# Designing a nanobody against a DUF732 protein

The target is a DUF732 domain-containing protein from Williamsia herbipolensis.

Target sequence: MTGVAAALVVSVAACGSTAAPSATGSSSSSVSPPSSASRTPSPAEQSAAAELEKAIGATRDQAFLGILQISSLQYGDLKFADDATLVATAQKTCTDLASGAPRQSVVTEVAQNYGGDTRRADFFVTQATSTFCP

Starting nanobody, numbered sequentially along the chain: QVQLQESGGGLVQPGGSLRLSCTASESTSSIFLMGWYRQISGKERELVARILSNGDFTDYSDSVKGRFTITRDNTKNTVYLQMNSLKRGDTAVYYCNAYRIKDDRVQEIWGQGTQVTVSS

A model of the two together, with the target as the first chain:
């Protein structure tokens, strides 16, 4: 009953031909053109890496959103809402901290967007602070 | 203005190790991403490793994954690249890089580079 020995992935090792990350300067926000590095990232990593490269050459909001996108590979989905809501939540995080709210309260409030997951919320608050707080 | 100072480059045999350091000249509160790129002679500059200044995210190129480790010390405004199991193909100028928010824009900052030579 363990007879799926032929479930061997017949993978032809595609030797020598690496999928170079394709990057085009698509918008005015893409001042960091994609690397011609020899890396061969997975499809999900390629998409996240392209978003980060675009965000690095862009505005504060785009940089923040790009960081959330790439970090979702390690943390699970960090984008709990549309981009405008994510940015507004980050701005509110910074306003609350500047008004003297304890950081733990702010993390707990953000965690409501993650089903109570304080690890993702803590990451969100840290990045919001780094990108939106003076 | 923020300046980046690299150190730790040099000559090493294949299989050896080096540790690179990069220190930012000012407070890094607005720096959100730091890392290392390298330029192998005759090639374009490529990502090696990068780390969020205030989180657990790290990103490595596949060519160094498992051999290189990036870490940070925010109290010293410094990132480190521990480079183990060095190969001749790792010979390059290694550049520290940082991204910060200034005037609601992302500003890219580069160090001057440090030479790493792996030769038998």
């Amino acid at each position: 009953m363990t007879g799926v020995a032929a479930a061997l992935v017949v993978s032809v090792a595609a030797c020598g031909s690496t999928a170079a990350p394709s990057a085009t300067g698509s918008s005015s926000s893409s001042v960091s053109p994609p690397s011609s590095a020899s890396r061969t990232p997975s499809p999900a990593e390629q998409s996240a890496a392209a978003e980060l490269e675009k965000a690095i050459g862009a505005t504060r909001d785009q940089a923040f959103l790009g960081i959330l996108q790439i970090s979702s590979l390690q943390y699970g989905d960090l984008k709990f809402a549309d981009d405008a809501t994510l940015v507004a939540t980050a701005q509110k995080t910074c306003t609350d901290l500047a008004s003297g709210a304890p950081r733990q309260s702010v993390v707990t409030e953000v965690a409501q967007n993650y089903g109570g997951d304080t690890r993702r919320a803590d990451f969100f608050v840290t990045q919001a602070t780094s990108t939106f707080c003076p | 203005q923020v300046q980046l100072q690299e150190s730790g480059g040099g000559l090493v045999q294949p299989g050896g190790s080096l540790r690179l350091s990069c220190t930012a000249s000012e407070s890094t509160s607005s720096i959100f991403l730091m890392g290392w790129y390298r330029q192998i002679s005759g090639k374009e500059r490529e990502l090696v490793a990068r780390i969020l200044s205030n989180g657990d995210f790290t990103d490595y190129s596949d060519s160094v994954k498992g051999r290189f480790t990036i870490t940070r010390d925010n109290t010293k405004n410094t990132v480190y690249l521990q480079m183990n199991s060095l190969k001749r193909g790792d010979t390059a100028v290694y550049y520290c890089n940082a991204y910060r928010i200034k005037d609601d824009r992302v500003q890219e900052i580069w160090g001057q580079g440090t030479q790493v030579t792996v030769s038998s």

All structures and outcomes here reflect a model's prediction of the interface, and none is a laboratory measurement.

## 1. Serine 29 to glutamate

The first design changes serine 29 to glutamate in CDR1. The starting nanobody has no reliable placement on the target, so Ser29 has no assignable contacts. The predicted effect is neutral, and the parent sequence stands. With the added negative charge, the placement remains uncertain.

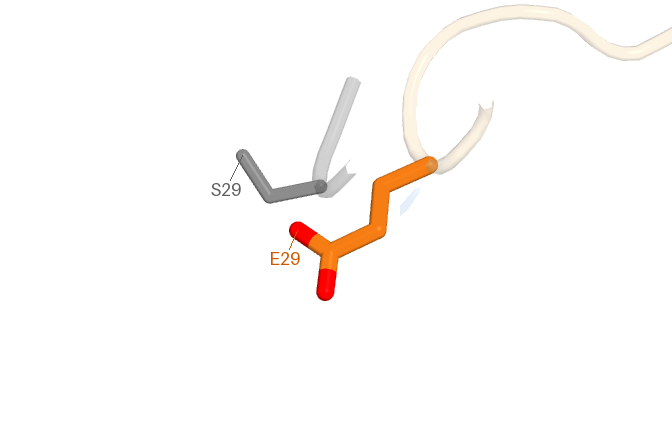
Serine 29 to glutamate, with the old side chain gray and the new one orange; target residues, blue in these close-ups, are too distant to appear. In every panel, a dashed line is a polar contact in that particular model; some don't hold up in repeat predictions, and the text doesn't count them.

## 2. Valine 106 to isoleucine

In CDR3, valine 106 to isoleucine enlarges a residue whose partners are likewise unknown. This has a negative predicted effect and is discarded. Neither complex is modelled confidently enough to suggest why.

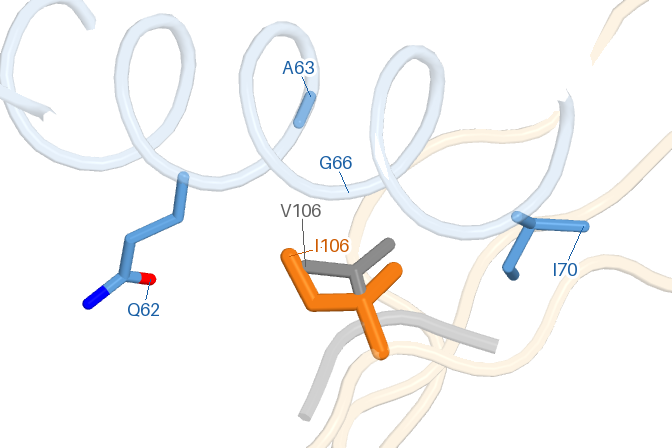
Valine 106 to isoleucine, with target Gln62, Ala63, Gly66 and Ile70.

## 3. Serine 29 to arginine

Position 29, still without defined contacts, next changes from serine to arginine. The predicted effect is strongly positive, and this design becomes the parent sequence.

A credible pose emerges. Arg29 rests against target Ser130 and hydrogen bonds to it through its own backbone, while its side chain bonds to the backbone of target Pro134. Arginine's reach and hydrogen bond donors probably suit this exposed backbone, whereas glutamate has no comparable donor.

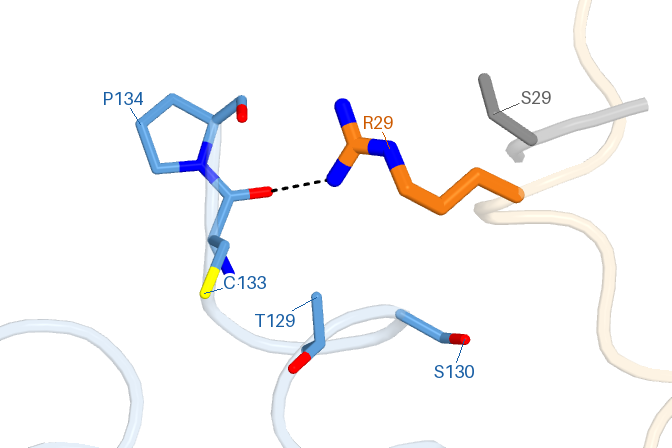
Serine 29 to arginine, with target Thr129, Ser130, Cys133 and Pro134.

## 4. Aspartate 104 to leucine

Asp104 in CDR3 holds target Arg60 through a salt bridge and a hydrogen bond between backbones. For aspartate 104 to leucine, the predicted effect is strongly negative, and aspartate stays. The model can no longer place the nanobody reliably. Leucine cannot pair with arginine's charge and may also disturb the loop that presents the backbone bond.

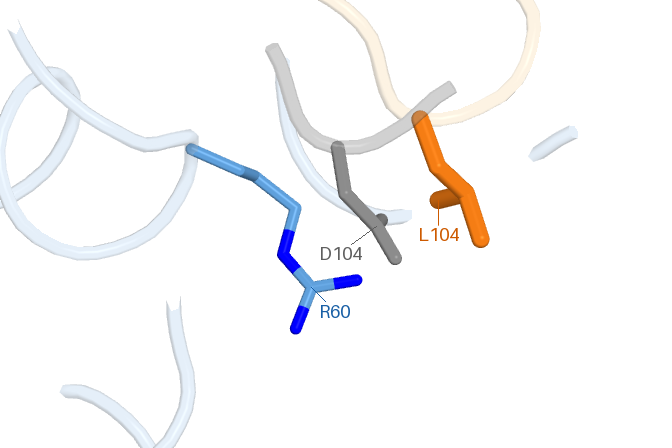
Aspartate 104 to leucine, with target Arg60.

## 5. Serine 53 to isoleucine

Serine 53 to isoleucine alters a CDR2 residue that has no consistent contact with the target. Its predicted effect is negative, so the parent sequence is unchanged.

Ile53 finds no steady partner either, but the pose moves. Binder Val106 gains a backbone bond with target Ala58, while binder Phe32 leaves target Ala55 and Ile56, and binder Asn54 leaves target Phe123. The cost appears indirect, perhaps arising from a reshaped CDR2.

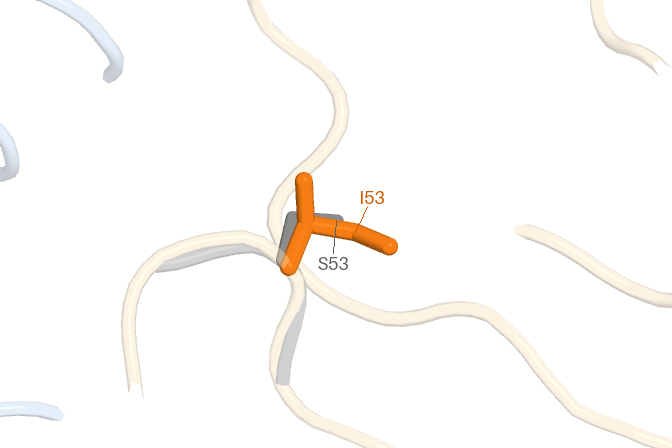
Serine 53 to isoleucine, with no target residue near enough to draw.

## 6. Valine 106 to phenylalanine

Val106 of CDR3 now lies against target Ile56. Mutating valine 106 to phenylalanine has a large negative predicted effect, and the design is dropped. No dependable pose survives, possibly because the ring needs more room than this site offers.

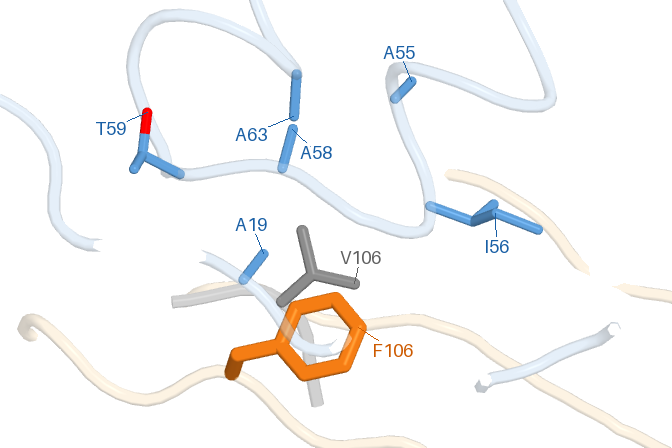
Valine 106 to phenylalanine, with target residues including Ala55, Ile56, Ala58 and Thr59.

## 7. Glycine 55 to serine

Glycine 55 to serine adds a side chain where CDR2 only grazes target Gln74 and Phe123. Here the predicted effect is strongly positive, and the mutation joins Arg29 in the parent sequence.

Ser55 sits against target Ser71 and hydrogen bonds to it. The pose adjusts, and binder Phe32 loses contact with target Ala55. A small hydroxyl group seems well matched to this polar partner, and replacing glycine may also steady the loop.

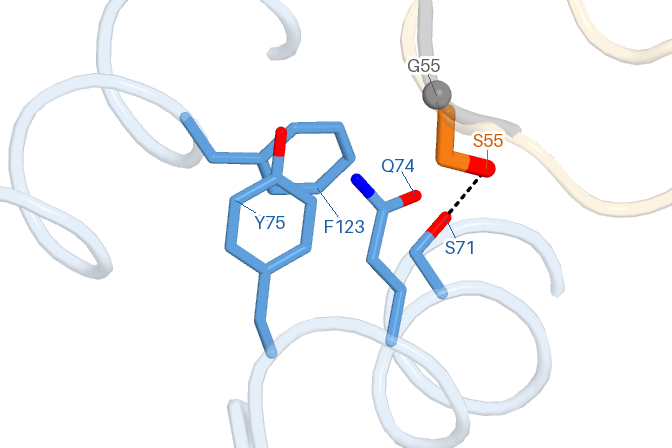
Glycine 55 to serine, with target Ser71, Gln74, Tyr75 and Phe123.

## 8. Valine 106 to isoleucine

Valine 106 to isoleucine is now made in the current parent sequence, where the valine contacts target Ile56. The predicted effect proves strongly negative, and valine is retained. The placement becomes uncertain, as with phenylalanine, suggesting that even one extra carbon is hard to accommodate.

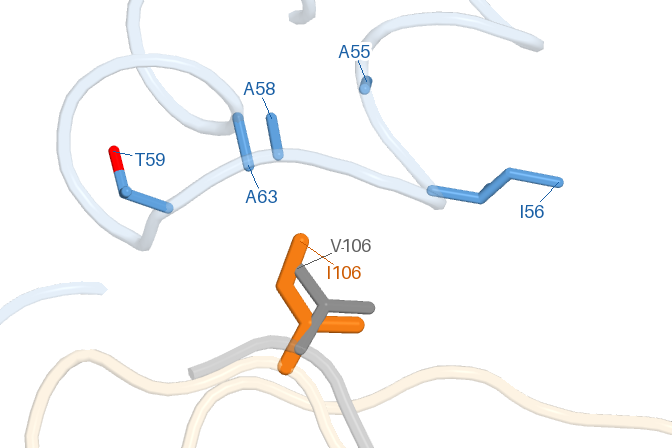
Valine 106 to isoleucine, with target Ala55, Ile56, Ala58, Thr59 and Ala63.

## 9. Leucine 33 to methionine

Leu33 in CDR1 makes a hydrophobic contact with target Leu52. Changing leucine 33 to methionine gives a sharply negative predicted effect and is not carried forward. Met33 keeps that contact and also reaches target Ile56, so the contacts do not explain the decline. Leucine's branched shape may simply fit better.

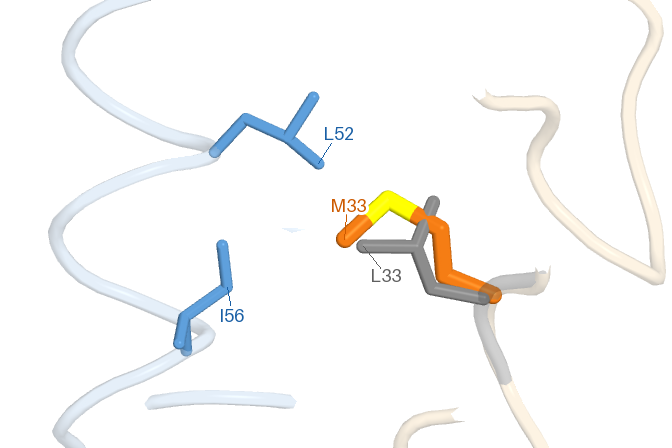
Leucine 33 to methionine, with target Leu52 and Ile56.

## 10. Isoleucine 101 to phenylalanine

Isoleucine 101 to phenylalanine replaces a CDR3 side chain lying against target Arg60 and Thr131. The predicted effect is positive, making this design the parent sequence.

Phe101 keeps both partners and adds target Ala63 and Ile67, although binder Asp104 loses its packing against Arg60. The ring probably covers a nonpolar patch between helices more fully than isoleucine does.

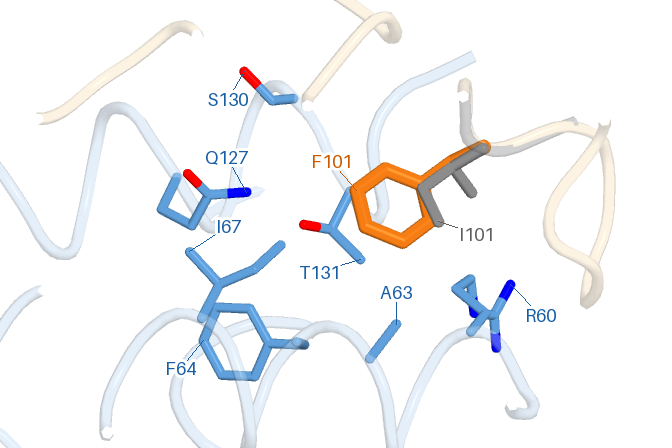
Isoleucine 101 to phenylalanine, with target residues including Arg60, Ala63, Ile67 and Thr131.

## 11. Arginine 50 to leucine

Arg50 in CDR2 lies along target Leu52 and forms a salt bridge with target Glu53. With arginine 50 to leucine, the predicted effect is strongly negative, and the parent sequence is kept.

Leu50 only brushes target Ala48 and Leu52, and the nanobody shifts. Binder Leu52 trades target Ile70 for Phe123, and binder Phe57 gains target Ser71 and Gln74. The hydrogen bonds from Arg29 to target Ser130 and from Ser55 to target Ser71 disappear. The salt bridge likely helps fix the whole orientation.

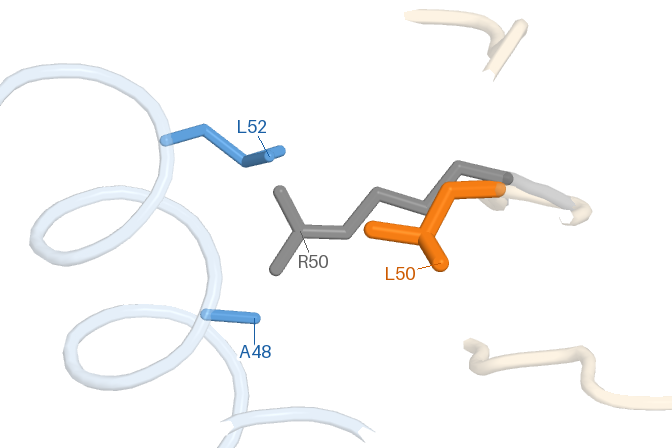
Arginine 50 to leucine, with target Ala48 and Leu52.

## 12. Valine 106 to asparagine

Valine 106 to asparagine puts a polar group in place of the CDR3 contact with target Ile56. A negative predicted effect leaves valine in the parent sequence.

Asn106 hydrogen bonds to the target backbone at Ala55, Ile56 and Ala58. Binder Leu33 gains target Ile56, while Phe101 gains target Ser130 but loses Ile67. Asparagine seems small enough to fit, yet its bonds may not repay the burial of an amide and the altered packing.

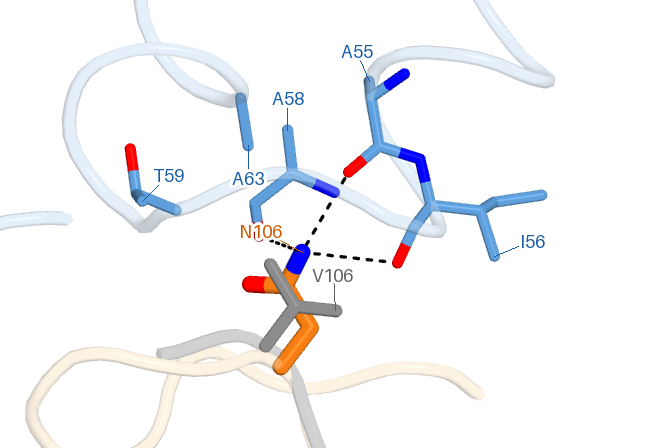
Valine 106 to asparagine, with target Ala55, Ile56, Ala58, Thr59 and Ala63.

## 13. Aspartate 103 to glutamate

The backbone of Asp103 in CDR3 hydrogen bonds to target Arg60. Aspartate 103 to glutamate has an essentially neutral predicted effect and is not adopted. Glu103 makes only marginal contact with Arg60, while binder Arg29 gains a bond to the backbone of target Cys133. These changes may offset each other.

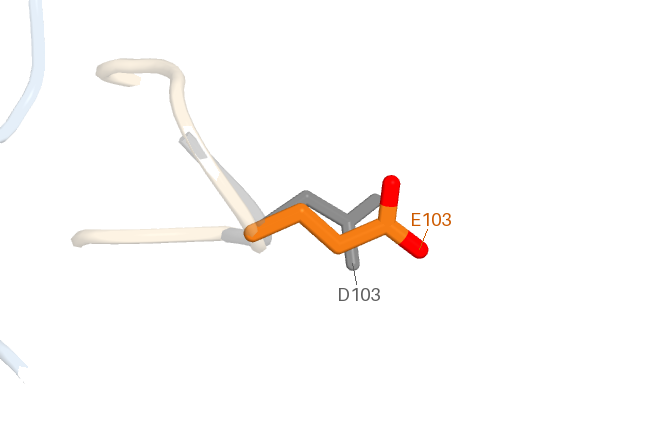
Aspartate 103 to glutamate, with no target residue within drawing distance.

## 14. Leucine 33 to phenylalanine

Leucine 33 to phenylalanine introduces a ring where CDR1 meets target Leu52. The predicted effect is strongly negative, so leucine remains.

Phe33 loses that partner and only skims target Ile67 and Ile70. The pose shifts, with the same gains and losses elsewhere as in design 11. Together with the methionine result, this suggests that shape matters here beyond hydrophobicity.

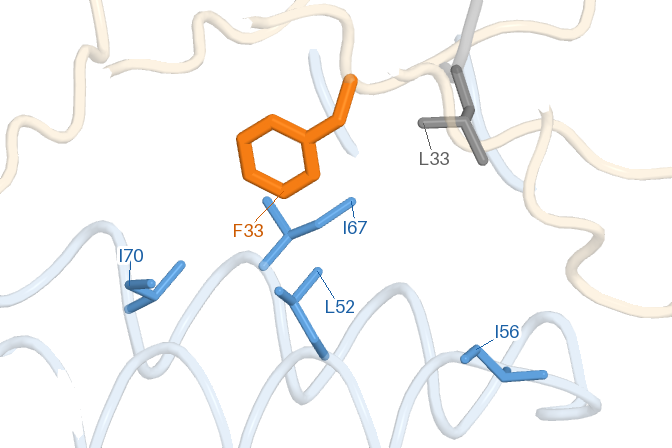
Leucine 33 to phenylalanine, with target Leu52, Ile56, Ile67 and Ile70.

## 15. Serine 55 to histidine

Ser55 in CDR2 hydrogen bonds to target Ser71 and touches target Phe123. Serine 55 to histidine brings a large negative predicted effect and is set aside.

His55 contacts target Ser71, Gln74 and Tyr75, with its hydrogen bond going to Gln74. Binder Asp56 loses its backbone bond and packing with Gln74, and binder Leu52 loses target Ile70. The bulkier ring apparently displaces its neighbors' interactions.

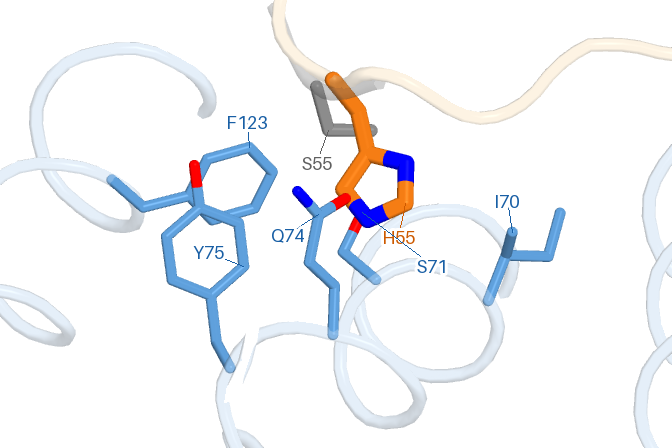
Serine 55 to histidine, with target Ile70, Ser71, Gln74, Tyr75 and Phe123.

## What the predictions favor

Design 10 is the best overall. It combines Arg29, Ser55 and Phe101 in a confidently modelled interface, with a strongly positive predicted effect relative to the start.

Final sequence: QVQLQESGGGLVQPGGSLRLSCTASESTRSIFLMGWYRQISGKERELVARILSNSDFTDYSDSVKGRFTITRDNTKNTVYLQMNSLKRGDTAVYYCNAYRFKDDRVQEIWGQGTQVTVSS

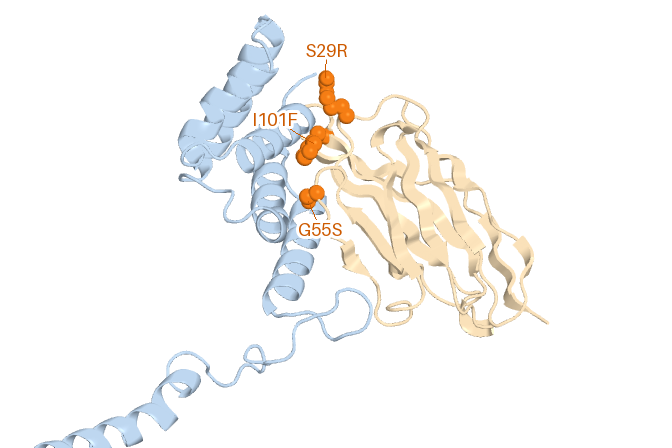
The final complex, with the target pale blue, the nanobody pale orange and the mutated side chains as orange spheres.

The predictions favor closely fitted hydrophobic side chains on the target's helices: binder Leu33 against Leu52, Val106 against Ile56, and an aromatic ring at 101 over Ala63 and Ile67. Binder Phe32, Leu52, Phe57 and Tyr99 extend this packing, and Asn54 and Asp56 add hydrogen bonds, though none of these six is tested by mutation.

Around this core, the model prefers a long donor at 29 for the backbone of target Pro134, arginine at 50 for Glu53, and a small hydroxyl at 55 for Ser71. It also prefers aspartate at 104, beside target Arg60, although only their backbone bond appears in the final model. Position 103 tolerates either acidic residue.

The changes it disfavors are leucine at 50 or 104, methionine or phenylalanine at 33, bulky residues at 53 or 55, and a larger or polar residue at 106. Extra contacts alone are a poor guide to predicted binding, especially when they disturb existing ones.